Interviewer: The target is a DUF2513 domain-containing protein from Vibrio: MRVDYDYLHELLRVFIDDKKPVLTCEDFTEHTDKDLQKFCLHVKLLSDQGLVVNAFKDSKELGIQFDWDDEGYYLVEAPWRLTSQGYDFAATLDKPEMLTLVREKMANEGISAVVDISKSFARKKLEKVLEEHFT

The starting design is a 78-residue minibinder: SLRRRLRRAVRAALAAVRDYEDEDEAYIRIIYGDFRVYVVYSKKRKRVIIIIVRPDGKEYAFIFYYRTRRFREYIVRR

A model of the two together, with the target as the first chain:
């Protein structure tokens, strides 16, 4: 299954638009009902990159489990939050030019490369602000 | 088949209970395919109650007893 960056952006927007600091899979009913496998895959990709974590327990899983007999994912309800890197990644994909770049030109790159660009972009933005205030 | 899918959902529920074996009790929710699974673990009673709700509203209950390692199956709602 190919990484869907528009879908990742949708998932991140659910975290950001919700007033609660901690979400569960029940906050994503539209996505889980429509395609549970796509949902689990993309949330697991976010977790693999350190963008989404279990909100209350160190190193606890997000409850995304794989059934080898079914060759499919299922979900055990667990508390989730965005990390600081998750917020930065969401902010990067909020920019239409970045979402277009990622969608069209980085399809063959790994998600880790896209995440690294978001980190670099956030740092570059901070450097501009500091330069403007001190030069 | 339905029976196979129910059996696999029960297995997922029992696997999830393993993370709570040291707790006096646990309440676990699972999304398995189009099933909603509700799990009630009791250490004192040494059993797990598993309720599986289908999209059409039909409910199945399974009770697993650790002492005998046996299941009882019930259709709760048709």
């Amino acid at each position: 299954m190919r990484v869907d960056y528009d879908y990742l952006h949708e998932l991140l927007r659910v975290f950001i638009d919700d007033k609660k600091p901690v979400l569960t899979c029940e906050d994503f009913t539209e996505h889980t009902d429509k395609d549970l496998q796509k949902f689990c895959l993309h949330v697991k990709l976010l977790s693999d990159q350190g963008l989404v974590v279990n909100a209350f327990k160190d190193s606890k899983e997000l409850g995304i489990q794989f059934d080898w007999d079914d060759e499919g994912y299922y979900l055990v309800e667990a508390p989730w939050r965005l990390t600081s890197q998750g917020y930065d990644f969401a902010a990067t994909l909020d920019k239409p030019e970045m979402l277009t770049l990622v969608r069209e030109k980085m399809a063959n790159e790994g998600i880790s490369a896209v995440v690294d660009i978001s980190k670099s972009f956030a740092r570059k933005k901070l450097e501009k602000v500091l330069e403007e205030h001190f030069t | 088949s339905l029976r196979r899918r129910l059996r696999r959902a029960v297995r997922a529920a029992l696997a999830a209970v393993r993370d709570y074996e040291d707790e006096d009790e646990a309440y676990i929710r699972i999304i398995y395919g189009d099933f909603r699974v509700y799990v009630v673990y009791s250490k004192k009673r040494k059993r797990v109650i598993i309720i599986i709700v289908r999209p059409d509203g039909k409910e199945y209950a399974f009770i697993f007893y650790y002492r005998t390692r046996r299941f009882r199956e019930y259709i709760v709602r048709r």

How does it sit on the target?

Designer: Its first strand pairs with the target through backbone hydrogen bonds, R29 to target E77 and I31 to target L75. Binder A12, A16 and I30 cover target Y74 and V76, while arginines reach the surrounding acidic residues. All structures here are predictions, and every effect on binding is computed from them rather than measured.

Interviewer: What happens with the binder mutations A12G and I30Q?

Designer: A12, in the first helix, rests on target Y74, and I30 lies against target Y74 and V76. This design is expected to be a much weaker binder than the start. It has no reliable pose, probably because glycine and glutamine strip away nonpolar cover, though their effects can't be separated.

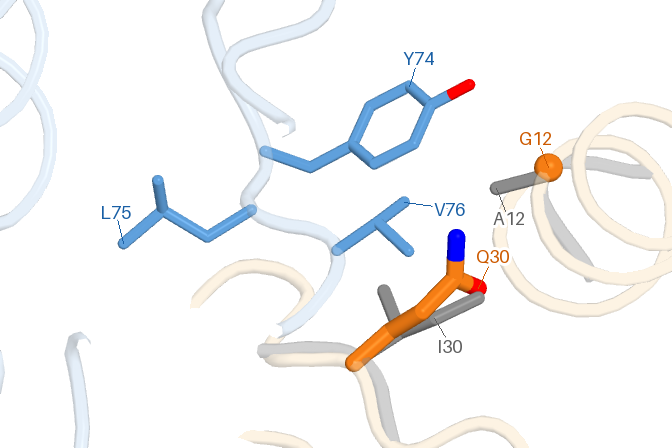
I30Q and A12G laid onto the earlier pose near target Y74, L75 and V76, with old side chains gray, new ones orange and target residues blue. Dashes in these pictures mark polar contacts in a single prediction; the text goes by what most predictions agree on, which may be fewer bonds.

Interviewer: And R29K?

Designer: R29 adds a salt bridge to its backbone bond with target E77. With lysine, predicted binding is about unchanged. The bridge goes, the backbone bond stays, and binder R8 gains a hydrogen bond to the backbone of target D69. That particular bridge seems dispensable.

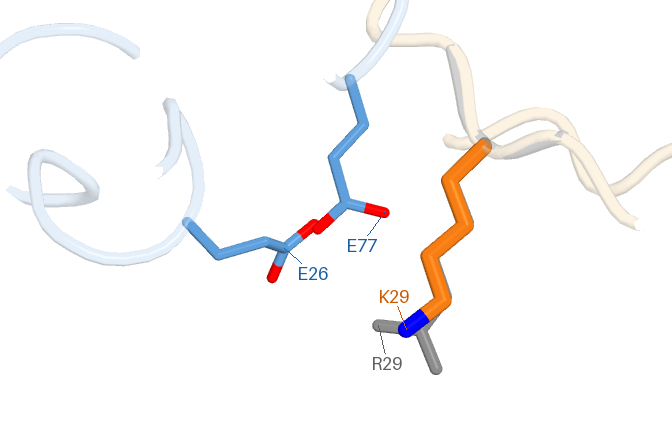
R29K beside target E26 and E77.

Interviewer: What about I28V with I31P?

Designer: Both are in the first strand. I28 only grazes target V76, whereas I31 nestles among target C25, T32, L36 and L75. The expectation is a far weaker binder, with no dependable placement. Proline lacks a backbone NH and plausibly disrupts the strand pairing, although I28V may contribute.

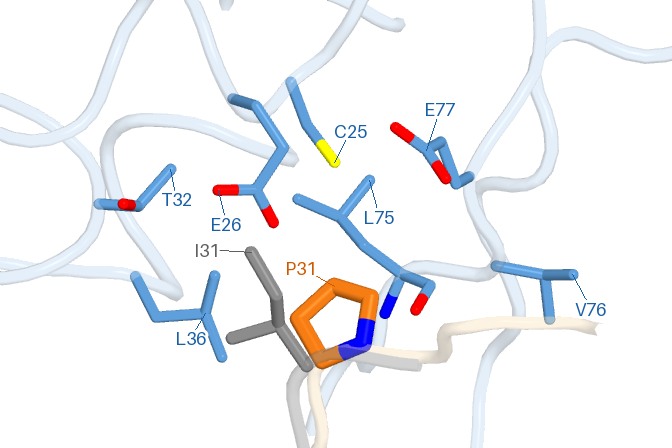
I31P laid onto the earlier pose, near target C25, T32, L36 and L75.

Interviewer: How do R8N and I30L fare?

Designer: R8, on the helix, touches target D69 and forms a salt bridge with target D70; I30 covers target Y74 and V76. The design is expected to bind about as well as the parent sequence, which is still the start. Leucine keeps the packing, and asparagine hydrogen-bonds to both aspartates. Binder R4 now bridges to both too, perhaps compensating as R11 loses its bridge to target D69.

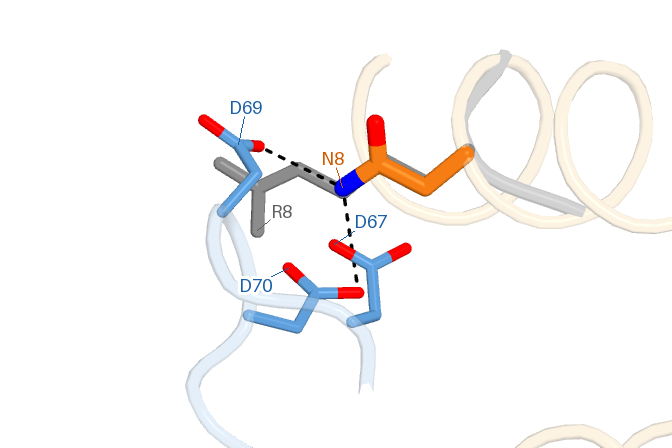
R8N with target D67, D69 and D70.

Interviewer: What does R72E do?

Designer: R72, in the fifth strand, has no lasting contact with the target. The mutant is expected to be a stronger binder and becomes the parent sequence. Glutamate makes no steady contact either, so contacts don't explain the gain. It may ease charge repulsion within this arginine-rich binder.

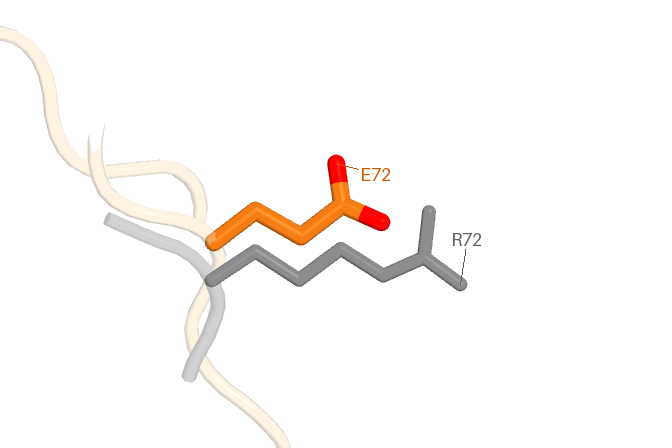
R72E, with no target residue near enough to draw.

Interviewer: Suppose R8D and R29A are added.

Designer: These arginines pair with target D70 and E77, respectively. A much weaker binder is expected, and no convincing complex emerges. Since other designs tolerate losing either bridge, the trouble may be losing both, or placing a negative charge beside target D69 and D70.

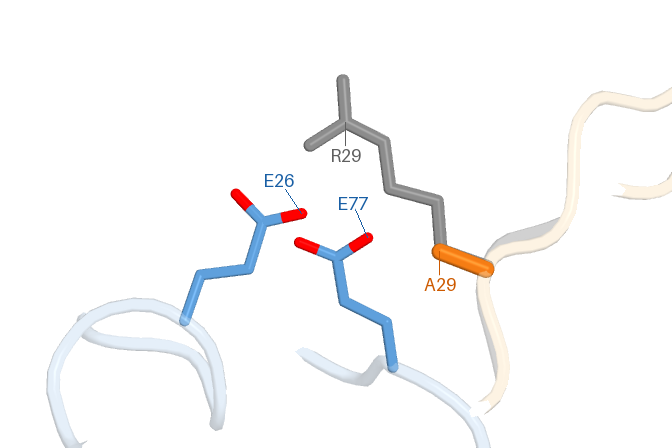
R29A near target E26 and E77.

Interviewer: And V39A with V53T?

Designer: These valines, in the second and third strands, don't steadily touch the target. The design is expected to be a stronger binder, so both mutations join R72E in the parent sequence. Neither new residue engages the target. A subtle adjustment of the binder's sheet is possible, but the contacts offer no explanation.

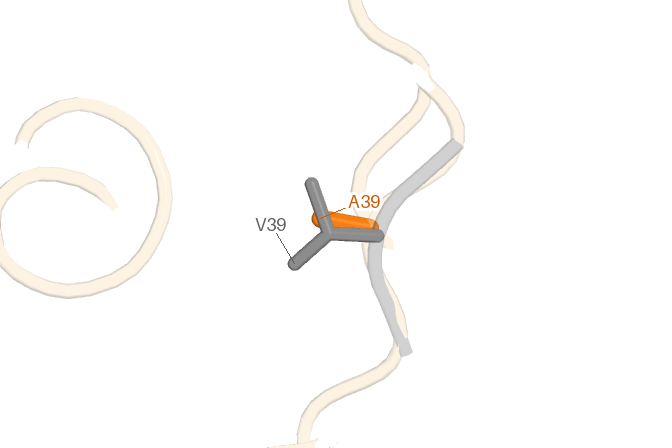
V39A, with no target residue within drawing range.

Interviewer: How does R29K behave on this background?

Designer: R29 again starts out paired with target E77. Predicted binding is essentially level, and arginine stays. Lysine preserves the backbone bond and forms its salt bridge with target E26, suggesting that either glutamate can serve as a partner.

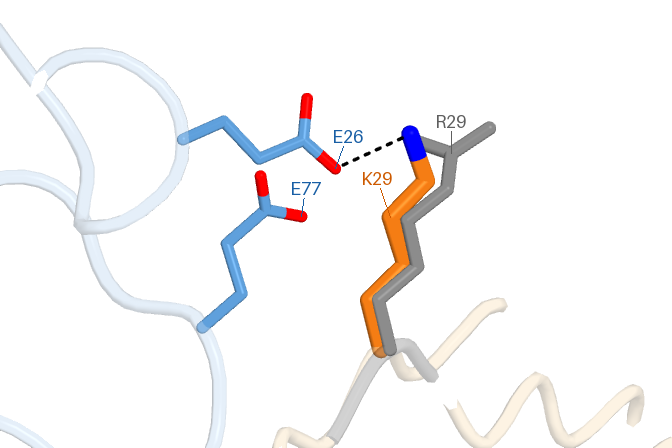
R29K shown with target E26 and E77.

Interviewer: What of I31L and R36V?

Designer: I31 occupies the patch around target L36 and L75, and binder R36, in the second strand, bridges to target D33. This one is expected to be a weaker binder. Leucine keeps the same neighbors, but valine makes no steady contact, and binder R29 loses its bridge to target E77 while settling against target E26. Lost charge pairing or leucine's different shape could be responsible.

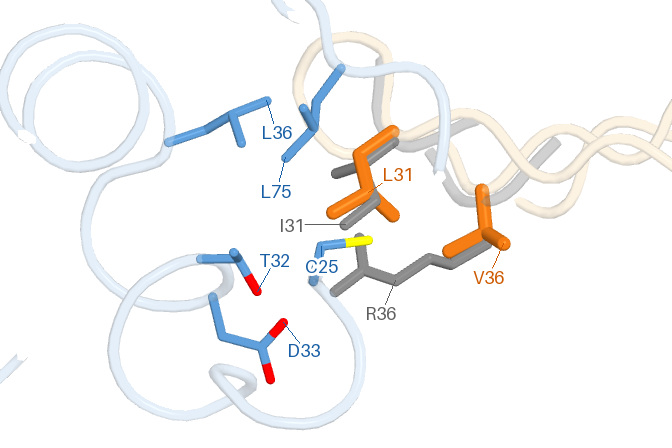
I31L and R36V with target C25, T32, D33, L36 and L75.

Interviewer: And R29V together with I31M?

Designer: R29 and I31 supply the backbone bonds to target E77 and L75. The prediction is a much weaker binder. Those bonds survive and both new side chains touch target E26, but valine cannot form a salt bridge, and binder R36 loses its own with target D33. Strand pairing alone appears insufficient without suitable side chains.

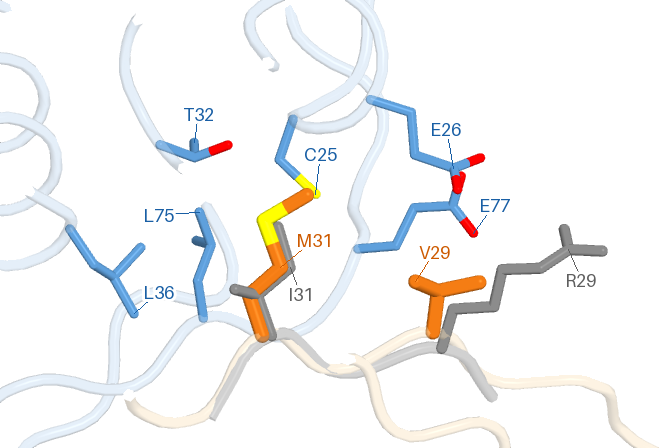
I31M and R29V among target C25, E26, T32, L36, L75 and E77.

Interviewer: What follows from R8F and I31N?

Designer: R8 meets target D69 and D70, while I31 sits against target C25, T32, L36 and L75. The design is expected to be a far weaker binder, and its placement is uncertain. Both mutations look mismatched: an oily ring faces acids, and a polar amide faces a largely nonpolar patch.

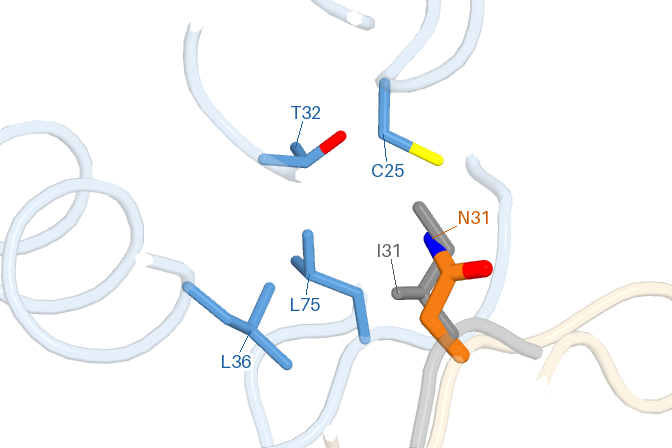
I31N laid onto the earlier pose beside target C25, T32, L36 and L75.

Interviewer: What about I31F alone?

Designer: Isoleucine meets target L75 through both packing and a backbone bond. Phenylalanine is expected to give a weaker binder. It keeps the bond and still touches target C25, T32 and L36, but trades packing on target L75 for target E26. Shape evidently matters here as well as hydrophobicity, with the ring probably fitting less snugly.

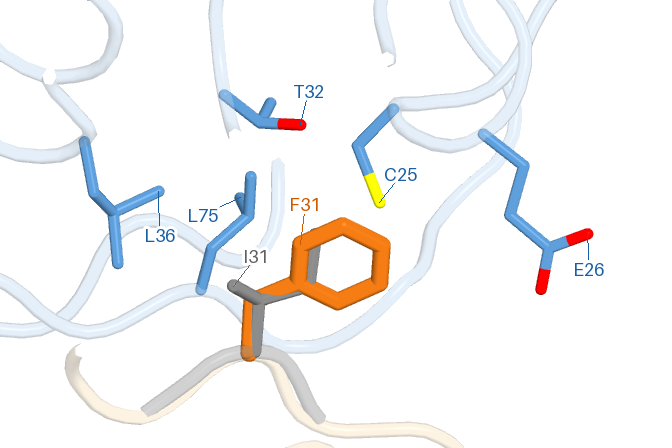
I31F with target C25, E26, T32, L36 and L75.

Interviewer: How about A12Y and I30H?

Designer: A12 and I30 share target Y74, with I30 also reaching target V76. A much weaker binder is predicted, without a trustworthy pose. Tyrosine may crowd the space that alanine fits, while histidine brings polarity to a nonpolar surface.

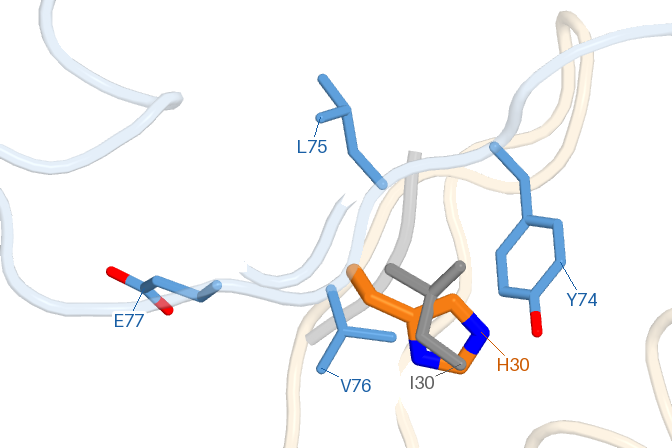
I30H near target Y74, L75, V76 and E77.

Interviewer: And R47E with A61E?

Designer: R47 and A61, in the third and fourth strands, lack steady target contacts. This design is expected to be a stronger binder, and both mutations enter the parent sequence. The glutamates lack such contacts too, leaving the gain unexplained. As with R72E, reducing the binder's excess positive charge might help.

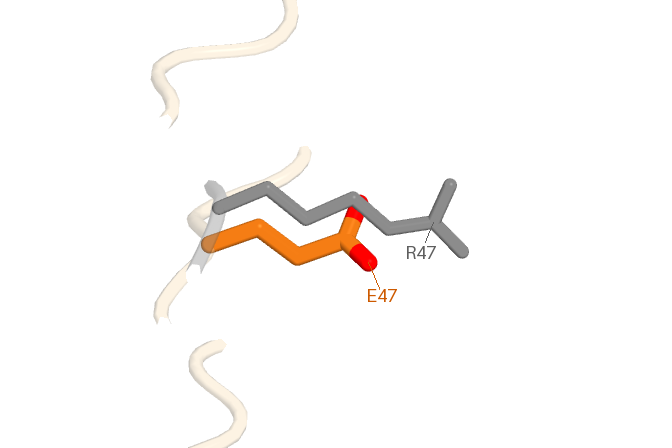
R47E, with no target residue close enough to show.

Interviewer: What do R29N and Y32I do?

Designer: R29 now bridges to target E26 and E77. Y32, also in the first strand, hydrogen-bonds to target D67 and D70 and leans on target D67 and Y74. The pair is expected to make a much weaker binder. Asparagine still hydrogen-bonds to target E77 but has no salt bridges, and isoleucine retains only target Y74. The combined loss of polar contacts is the likely cost.

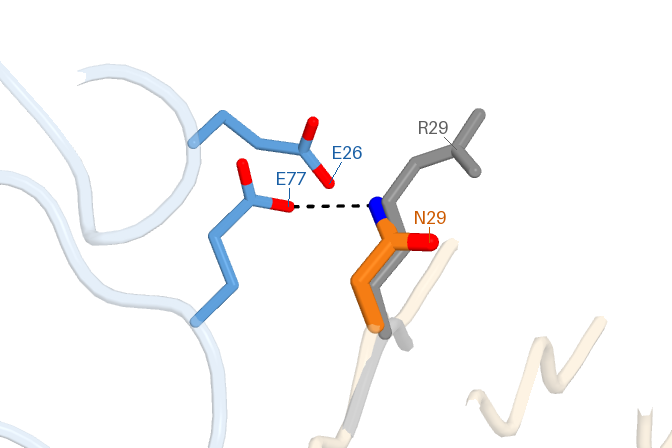
R29N beside target E26 and E77.

Interviewer: What about E47T and F71L?

Designer: Neither E47 nor F71, in the fifth strand, holds a target contact. Expected binding hardly moves, so the parent sequence stands. The replacements make no steady contacts either, and glutamate at 47 seems not to be essential.

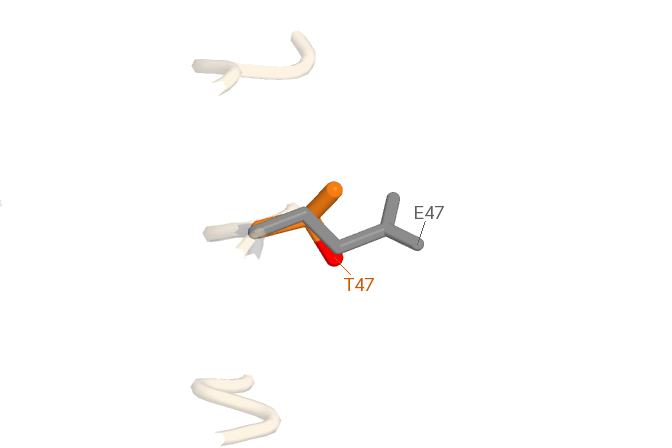
E47T, with no target residue near enough to appear.

Interviewer: And Y32R with G33V?

Designer: Y32 links target D67, D70 and Y74, while G33, in the following loop, brushes target L36. A far weaker binder is expected. Arginine bridges to both aspartates and still touches target Y74, and valine skims target L36 and Q37. Binder R8 even gains a bridge to target D69, but I31 loses its packing on target L75. Extra salt bridges apparently can't offset a poorer fit, perhaps from losing the ring or the flexible glycine.

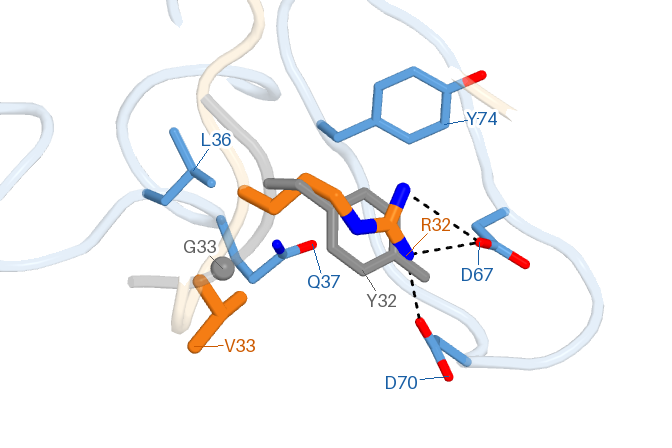
Y32R and G33V with target L36, Q37, D67, D70 and Y74.

Interviewer: How do A12F and I30F fare?

Designer: A12 and I30 both lie on target Y74, next to target V76. The design is expected to be a much weaker binder and finds no reliable pose. Both replacements are hydrophobic, so excess bulk is the likelier problem, though neither can be singled out.

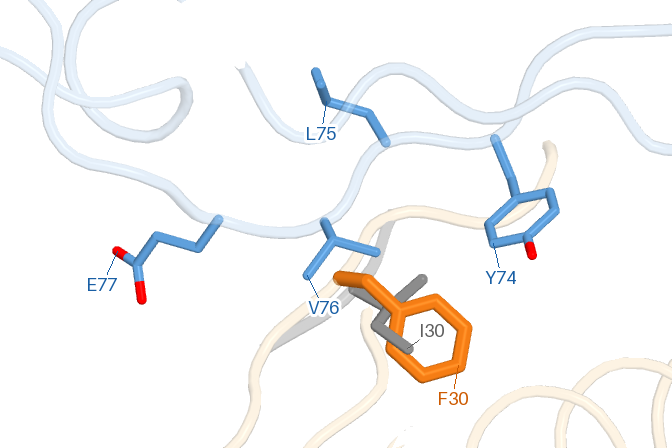
I30F beside target Y74, L75, V76 and E77.

Interviewer: What happens with I30K and Y32R?

Designer: I30 covers target Y74 and V76, and Y32 bonds to target D67 and D70. A much weaker binder is expected, with no well-defined placement. Lysine probably puts a charge against nonpolar surface, and losing the tyrosine may add to the damage.

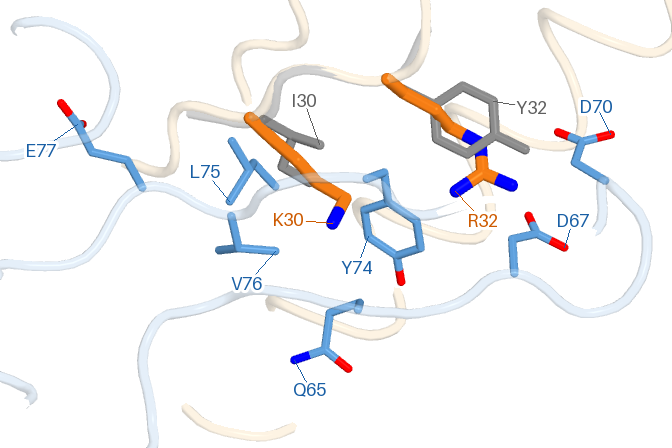
I30K and Y32R laid onto the earlier pose, near target D67, D70, Y74 and V76.

Interviewer: Which design comes out best overall?

Designer: The one carrying V39A, R47E, V53T, A61E and R72E: SLRRRLRRAVRAALAAVRDYEDEDEAYIRIIYGDFRVYAVYSKKRKEVIIIITRPDGKEYEFIFYYRTRRFEEYIVRR

It is expected to be a much stronger binder than the start, and its interface is confidently predicted, yet none of its mutations steadily touches the target.

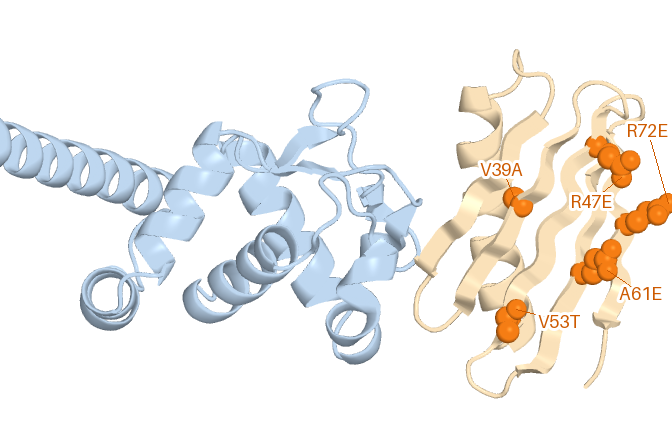
The whole final complex, target pale blue and binder pale orange, with side chains that differ from the start as orange spheres.

Interviewer: So what does this target want from a binder?

Designer: The predictions favor a strand whose positions 29 and 31 bond to the backbone of target E77 and L75. They prefer isoleucine at 31 for the patch of target C25, T32, L36 and L75. Over target Y74 and V76, they favor isoleucine or perhaps leucine at 30, alongside the small alanines at 12 and 16. Tyrosine at 32, followed by glycine, combines packing with hydrogen bonds to target D67 and D70.

Around that core, they favor partners for the target's acids: arginine or lysine at 29 and arginines at 8, 11 and 36, with asparagine at 8 tolerated in one design. Away from the interface, less positive charge may help. They disfavor designs with aromatic rings at 12, 30 or 31, polar residues at 30 or 31, proline in the pairing strand or an acid at 8, although most of those warnings come from paired mutations.